The target is a multi-sensor hybrid histidine kinase from Cyclobacteriaceae.

Target sequence: MDQGQKKLYNLVNLEEISGGSQEFINEMIKLFISQAEITIDGFNQAINKKDFATIRDLAHQIKPSIDNIKITTLMPIIREVERLAETEGTSENLALNIDTVNSELEIVIQQLQMELN

Starting antibody Fv, numbered sequentially along each chain: VH: DVQLQESGPSLVKPSQTLSLTCSVTGDSITNNLWSWIRKFPGNRLEYMGYVYLEDVFLYNPSLKSRISITRDTSKNQYYLDLNSVTTEDTATYYCANPGLAYWGQGTLVTVSA VL: DIVLTQSPATLSVTPGNSVSLSCRASQSVRSMLHWYQQKSHESPRLLIKYASRLESGIPSRFSGSGSGTDFTLSINSVETEDFGMYFCQQSRQFPPTFGGGTKLEIK

Folding the sequences together gives this model.
Amino acid sequence: MDQGQKKLYNLVNLEEISGGSQEFINEMIKLFISQAEITIDGFNQAINKKDFATIRDLAHQIKPSIDNIKITTLMPIIREVERLAETEGTSENLALNIDTVNSELEIVIQQLQMELN
Amino acid sequence: DVQLQESGPSLVKPSQTLSLTCSVTGDSITNNLWSWIRKFPGNRLEYMGYVYLEDVFLYNPSLKSRISITRDTSKNQYYLDLNSVTTEDTATYYCANPGLAYWGQGTLVTVSA
Amino acid sequence: DIVLTQSPATLSVTPGNSVSLSCRASQSVRSMLHWYQQKSHESPRLLIKYASRLESGIPSRFSGSGSGTDFTLSINSVETEDFGMYFCQQSRQFPPTFGGGTKLEIK
């Protein structure tokens, strides 16, 4: 990472679980990237169809992964997406929070991809 | 709503540093992603980089160590510095924010002796 | 970098007719493909995000489709205000990249 650049995640938990195996860490990074991309695709498709149950389920399913690599800025936003999708799905706030999740996940994906190079 | 406005010199000499300011009104820059994009003669667009939160930034590798994007939350402004410019850096420079939904008006910068 | 190829380079249309603009990516961008309009002397304007989501305030005659590598922007019943340049942009891989543009002009 460049001097002065901050990552939105940290890999300490993965390092501890893996005993420092870079191969294992890289596989977990690839799995997270895949899940994040699926979540972005799913949010954007489901919001077009007003399929709030799918939005809720996707938000719920990615929370453990977000916590595992400590994306602390994203956790409150993903919780709000889950809550709005369950109770206030027609609110314009749901679409706005999805836009924020999309942006945050894209930054995380970009940073994680650099770890693999 | 959110408005972005670029300001800075319109003419810069080769080898100098191009310095631009983006002034943001209608929202705080503190918690949003803020980008610089440029459009070359001939309609080619190039994403230059972004700054996000306090210390999160990423720059296009094509610009290497020549680029710096910084911000001043007390002025609600963010900045572009591009070092060692050449005539190939002549372009219209835009500031833009989340999802590239809001763009500034753009400022033409010519690099010429 | 992911290369986005737009075709045609220029598209001439009579107002009232419908058109489709193509964007092809050199590798999959999934649904992370966005469309912009830029009229002369104006800034780019986001039209479509994530292949098919219409940006707030954009007329419903604009629509987007596609995923992976092949994407289409459709304009149903083109209006005189729609003439200008159209760009696609991917956000799957840094740096984000733009297509070369399609000029939509009056026939």

All structures and binding effects described here are computed, not measured.

In the model, heavy D55E appears to leave binding about the same. In CDR-H2, aspartate and glutamate both rest against target K6 and share a backbone-to-backbone hydrogen bond with it. The extra methylene adds no new contact, and the starting design remains the baseline.

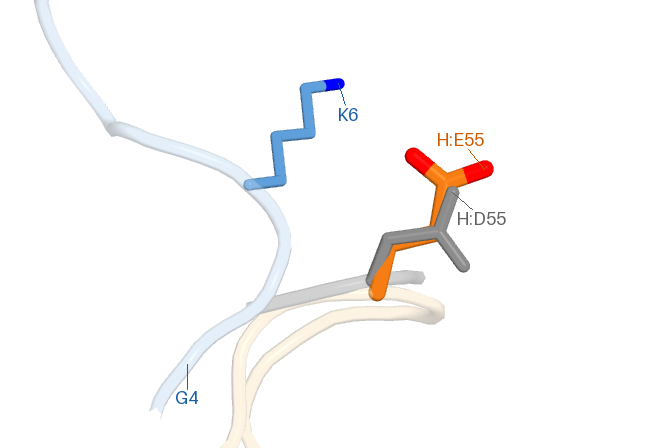
Heavy D55E beside target G4 and K6, with the old side chain gray, the new one orange and target residues blue. Throughout, dashed lines are the polar contacts of just the one model drawn; some don't hold up in repeat predictions, and the text doesn't count them.

Between the baseline and the heavy V56I + light S91V mutant, the better predicted binder is the baseline. Heavy I56 contacts target K6 and L8 just as valine does. In CDR-L3, however, light V91 lacks the hydroxyl that hydrogen-bonds to target E106, and it only grazes that residue. Losing this polar partner may be the cost, although the mutations are not tested separately.

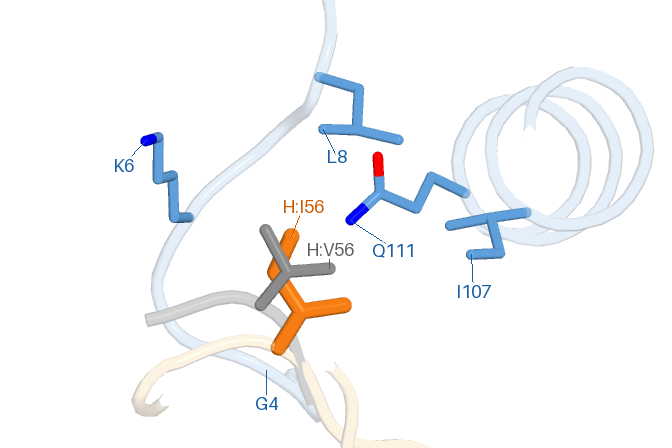
Heavy V56I near target K6, L8 and I107.

Light R30S is predicted to strengthen binding. This CDR-L1 position gives up its salt bridge to target D41 but still touches E37. Nearby, light S31 settles against target D41, and light M32 shifts from target E37 to E106 and I109. Better packing of the loop may outweigh the lost salt bridge and the hydrogen bonds lost elsewhere. The mutant becomes the baseline.

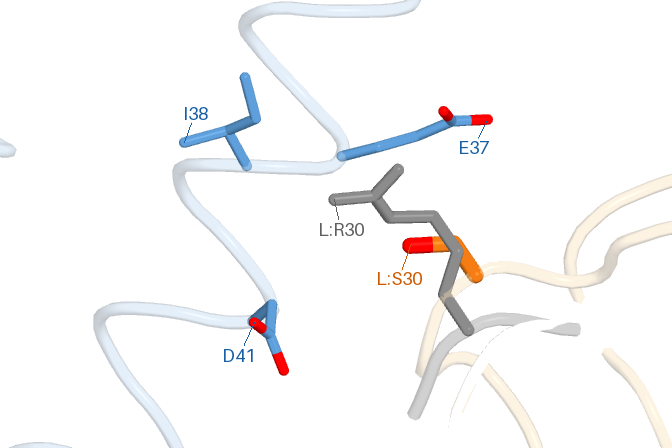
Light R30S with target E37, I38 and D41.

The mutant carrying heavy Y59H + light R53K falls far below the baseline in predicted binding, and the model cannot place it reliably. In the baseline, heavy Y59 has a backbone hydrogen bond with target Q3. Light R53, in CDR-L2, hydrogen-bonds to target N44, lies against I47 and forms a salt bridge with D99. Lysine keeps the charge but lacks arginine's branched set of hydrogen-bond donors, which may matter, though either mutation could be responsible.

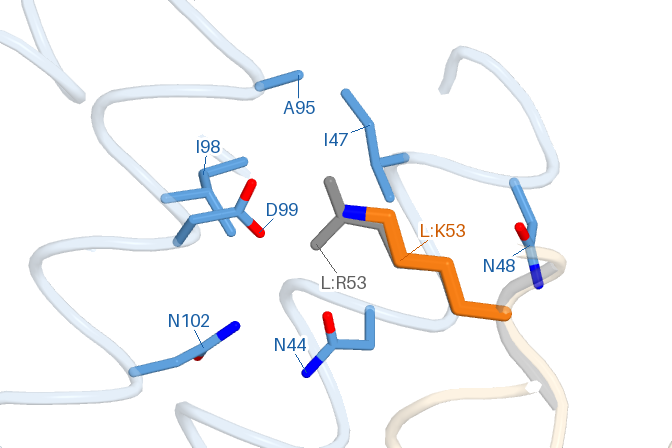
Light R53K laid onto the earlier design's pose, near target N44, I47 and D99.

If we introduce heavy L58K + heavy Y59N + light R53L, the model gives much looser binding and no dependable structure. Heavy L58K puts a charge where leucine meets target Q3 and M114, while light R53L removes the charge that pairs with target D99. Both are plausible costs, but neither can be separated from heavy Y59N. The baseline stands.

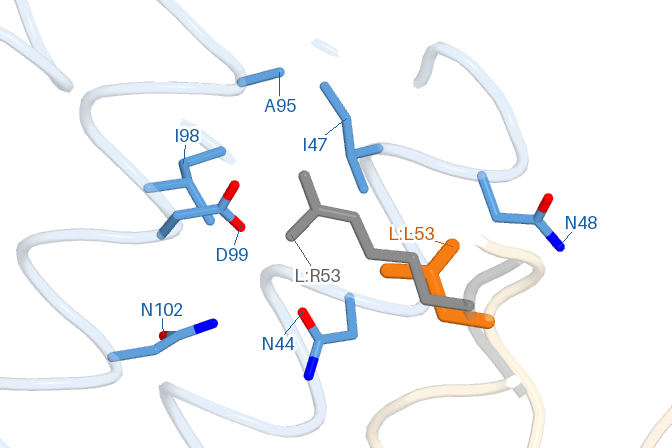
Light R53L with target N44, I47 and D99.

In the model, light M32H appears to make binding far worse, leaving the bound arrangement uncertain. The baseline methionine reaches from CDR-L1 to target I40, E106 and I109. A shorter, rigid imidazole probably cannot follow the path of a long, flexible side chain across this surface. The mutation is dropped.

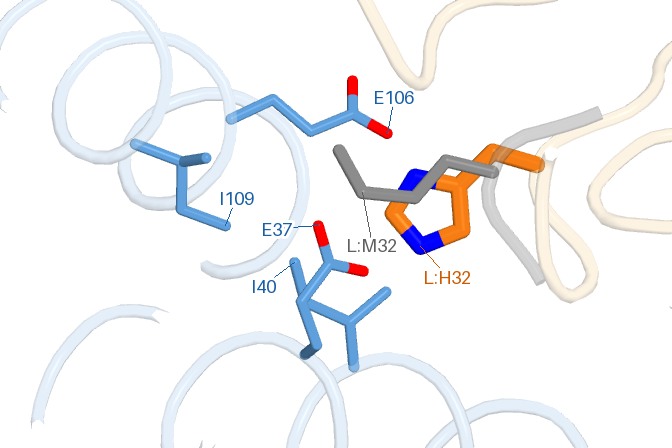
Light M32H among target E37, I40, E106 and I109.

Of the baseline and the heavy D55E + light R53T mutant, the baseline is expected to bind better. Heavy E55 gains a salt bridge to target K6. Light T53 keeps a hydrogen bond to target N44 but loses the packing against N44 and I47 and the salt bridge to D99. Since heavy D55E alone is about neutral in the starting design, the short, uncharged threonine is the likelier cause.

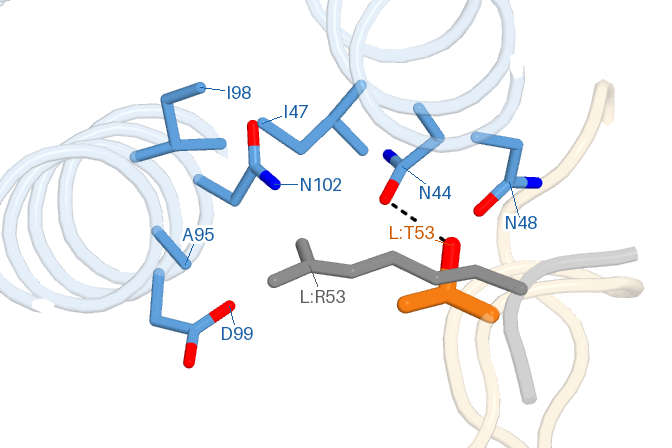
Light R53T near target N44, I47 and D99.

Heavy Y52S + light Y50R + light L54I is predicted to weaken binding greatly, and no trustworthy complex emerges. In the baseline, heavy Y52 lies against target L8 and I107 and hydrogen-bonds to E104. Light Y50 similarly covers target I40, N44 and N102 and hydrogen-bonds to E106, whereas light L54 only brushes target N48. Removing the aromatic rings probably costs the most, but the individual effects are unresolved. None of the mutations is kept.

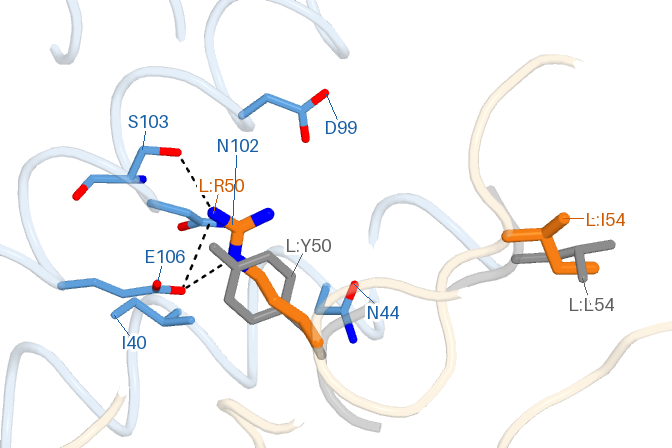
Light Y50R + light L54I with target I40, N44, N102 and E106.

The binder carrying heavy L58F roughly matches the baseline in modelled binding. This CDR-H2 residue stays against target M114 and trades target Q3 for Q111, while heavy Y50 regains a hydrogen bond to target Q110. The larger ring seems to rearrange contacts without a net benefit, so leucine stays.

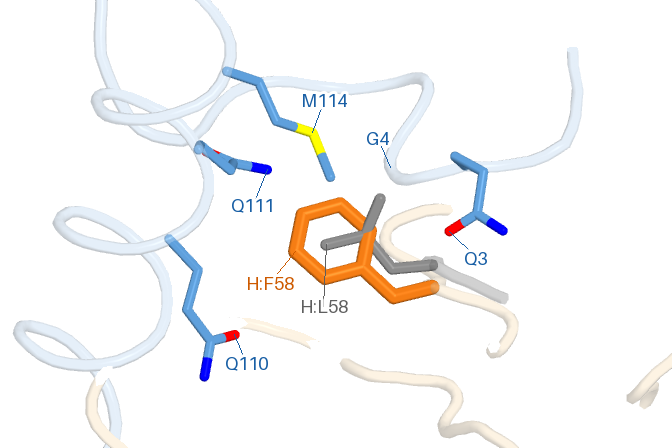
Heavy L58F beside target Q3, Q111 and M114.

If we introduce light S30R + light M32R, predicted binding tightens. Light R30 restores the original salt bridge to target D41. Light R32 keeps contact with target I40 and adds salt bridges to E37 and E106, although light S91 loses its hydrogen bond to the latter. Arginine plausibly suits a site where acids flank a hydrophobic residue, since it offers an aliphatic stem and a positive tip. The gain belongs to the pair, and both enter the baseline.

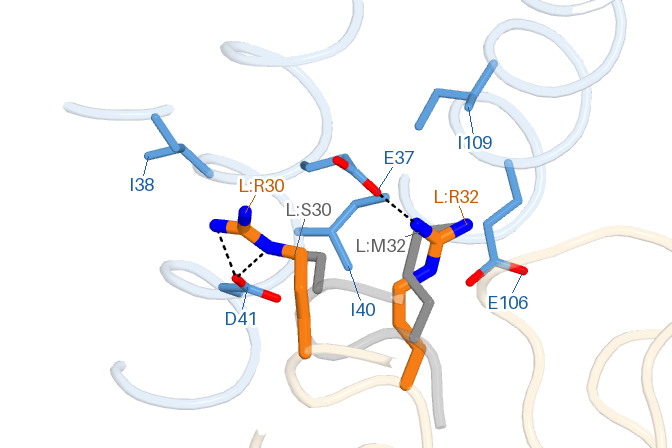
Light S30R + light M32R with target E37, I40, D41 and E106.

In the model, light R32E + light S52F appears to leave a far poorer binder, with no well-defined placement. Light E32 puts a negative charge where arginine pairs with target E37 and E106, so repulsion is likely. Light F52 also replaces a small CDR-L2 hydrogen-bond partner of target N48 with a bulky ring. Either or both could explain the loss, and the baseline is unchanged.

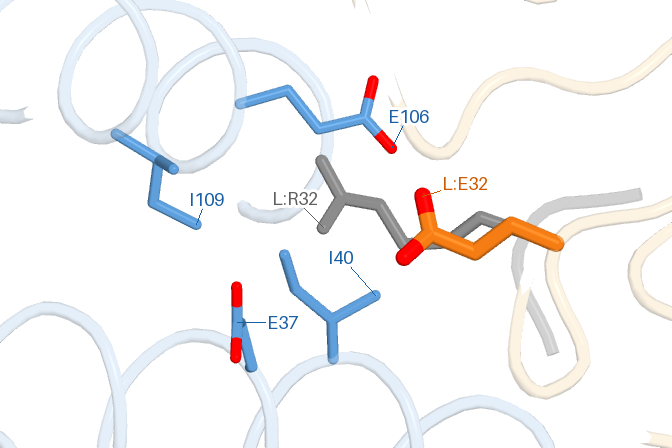
Light R32E among target E37, I40, E106 and I109.

Between the baseline and the light Y50T mutant, the prediction favors the baseline by a wide margin and yields no reliable structure for the mutant. Threonine retains a hydroxyl, but it is probably too short to reach target E106 or to cover I40, N44 and N102 as tyrosine does. Here a single mutation isolates the importance of this CDR-L2 position.

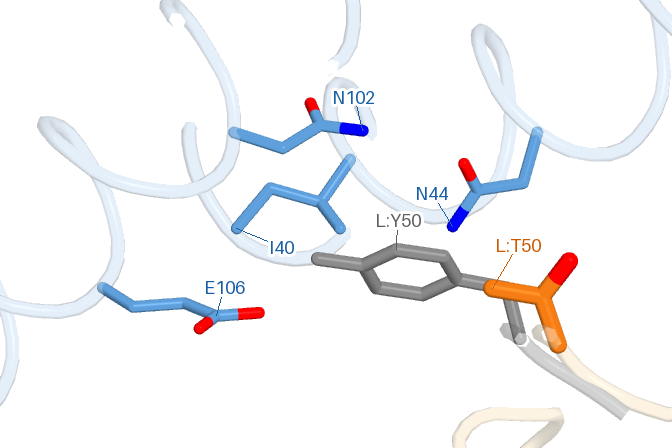
Light Y50T with target I40, N44, N102 and E106.

Heavy P98R is computed to strengthen binding. The CDR-H3 proline scarcely reaches target S103, whereas arginine lies against it, hydrogen-bonds to it and forms a salt bridge with target E104. Heavy Y50 loses its packing against target I107, but pairing a nearly idle position with an acid appears to more than compensate. The mutation joins the baseline.

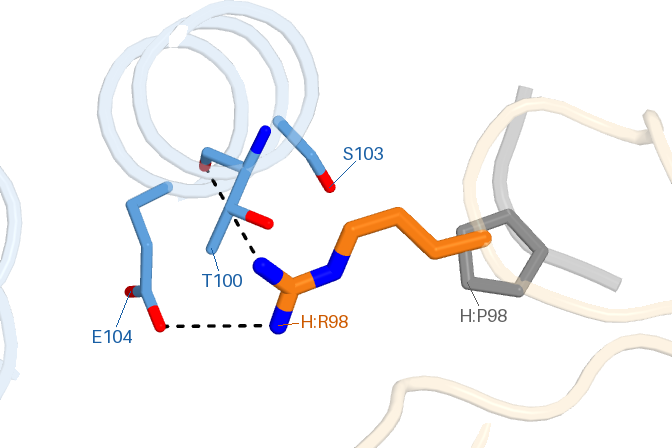
Heavy P98R near target T100, S103 and E104.

The mutant carrying heavy L33R + heavy D55E + light Q93S outperforms the baseline in predicted binding. In CDR-H1, heavy R33 exchanges packing against target I107 for a salt bridge to E106 and a hydrogen bond to S103, a residue that heavy R98 releases. Heavy E55 makes main-chain hydrogen bonds with target Q5 and K6, and heavy Y59 and S65 gain hydrogen bonds to target D2. Light position 93 has no stable target contact before or after. The new charge pair and the bonds along the target's N-terminus may both help, but no mutation is isolated. All three are carried forward.

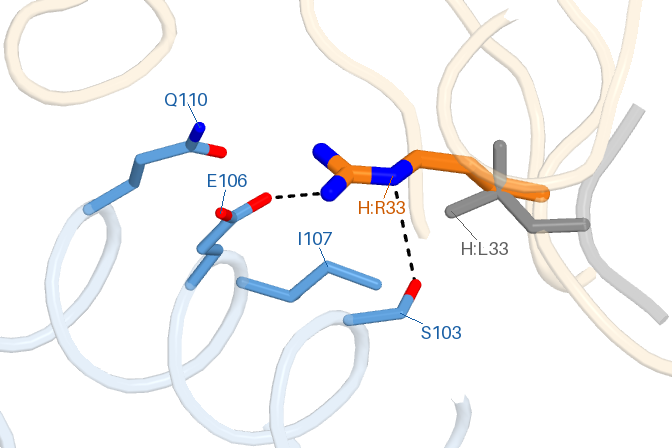
Heavy L33R with target S103, E106, I107 and Q110.

If we introduce heavy R33L + heavy L58F, computed binding loosens. Heavy L33 returns to target I107 and forfeits the bonds to S103 and E106. Heavy F58 again trades target Q3 for Q111, and its CDR-H2 neighbors lose contacts with target D2, Q3 and L8. Heavy L58F alone is about neutral in an earlier baseline, which points to the lost arginine, although the ring may be less well tolerated here. Neither mutation is kept.

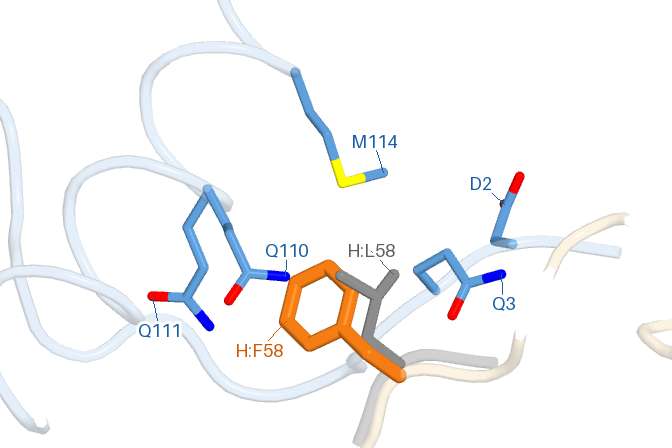
Heavy L58F near target D2, Q3, Q110, Q111 and M114.

The best design overall carries heavy L33R + heavy D55E + heavy P98R + light M32R + light Q93S. It is predicted to bind far better than the starting design, and its interface is modelled with confidence.

Final sequence: VH: DVQLQESGPSLVKPSQTLSLTCSVTGDSITNNRWSWIRKFPGNRLEYMGYVYLEEVFLYNPSLKSRISITRDTSKNQYYLDLNSVTTEDTATYYCANRGLAYWGQGTLVTVSA VL: DIVLTQSPATLSVTPGNSVSLSCRASQSVRSRLHWYQQKSHESPRLLIKYASRLESGIPSRFSGSGSGTDFTLSINSVETEDFGMYFCQQSRSFPPTFGGGTKLEIK

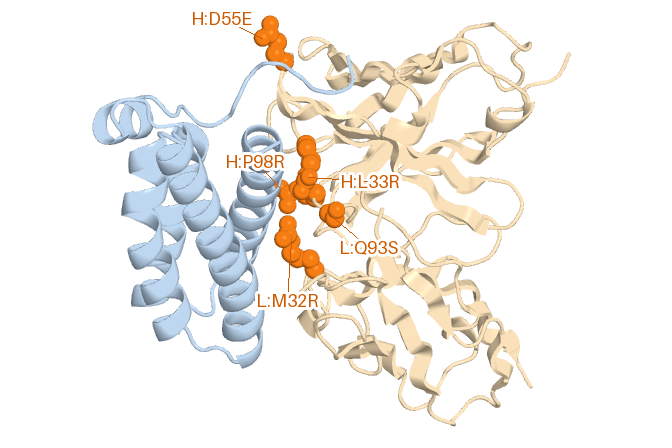
The final complex, with the target pale blue, the binder pale orange and side chains that differ from the start as orange spheres.

The predictions favor long, positive side chains facing this target's acidic helices. Light R32 pairs with target E37 and E106, light R53 with target D99, heavy R33 with target E106, and heavy R98 with target E104. A salt bridge is no guarantee, however: at light position 30, serine is preferred to arginine when light position 32 is methionine.

Alongside these charges, the model favors tyrosine at light position 50, and probably at heavy position 52, where a ring covers hydrophobic surface and a hydroxyl meets a glutamate. CDR-H2 holds the target's N-terminal loop partly through backbone bonds, and it tolerates the single swaps heavy D55E and heavy L58F.

The clearest changes to avoid are histidine at light position 32 and a short side chain at light position 50. Combined mutations also argue, less directly, against an acid at light position 32, against replacing light R53 or heavy R33, and against exchanging the hydrogen-bonding light S52 or S91 for hydrophobic residues.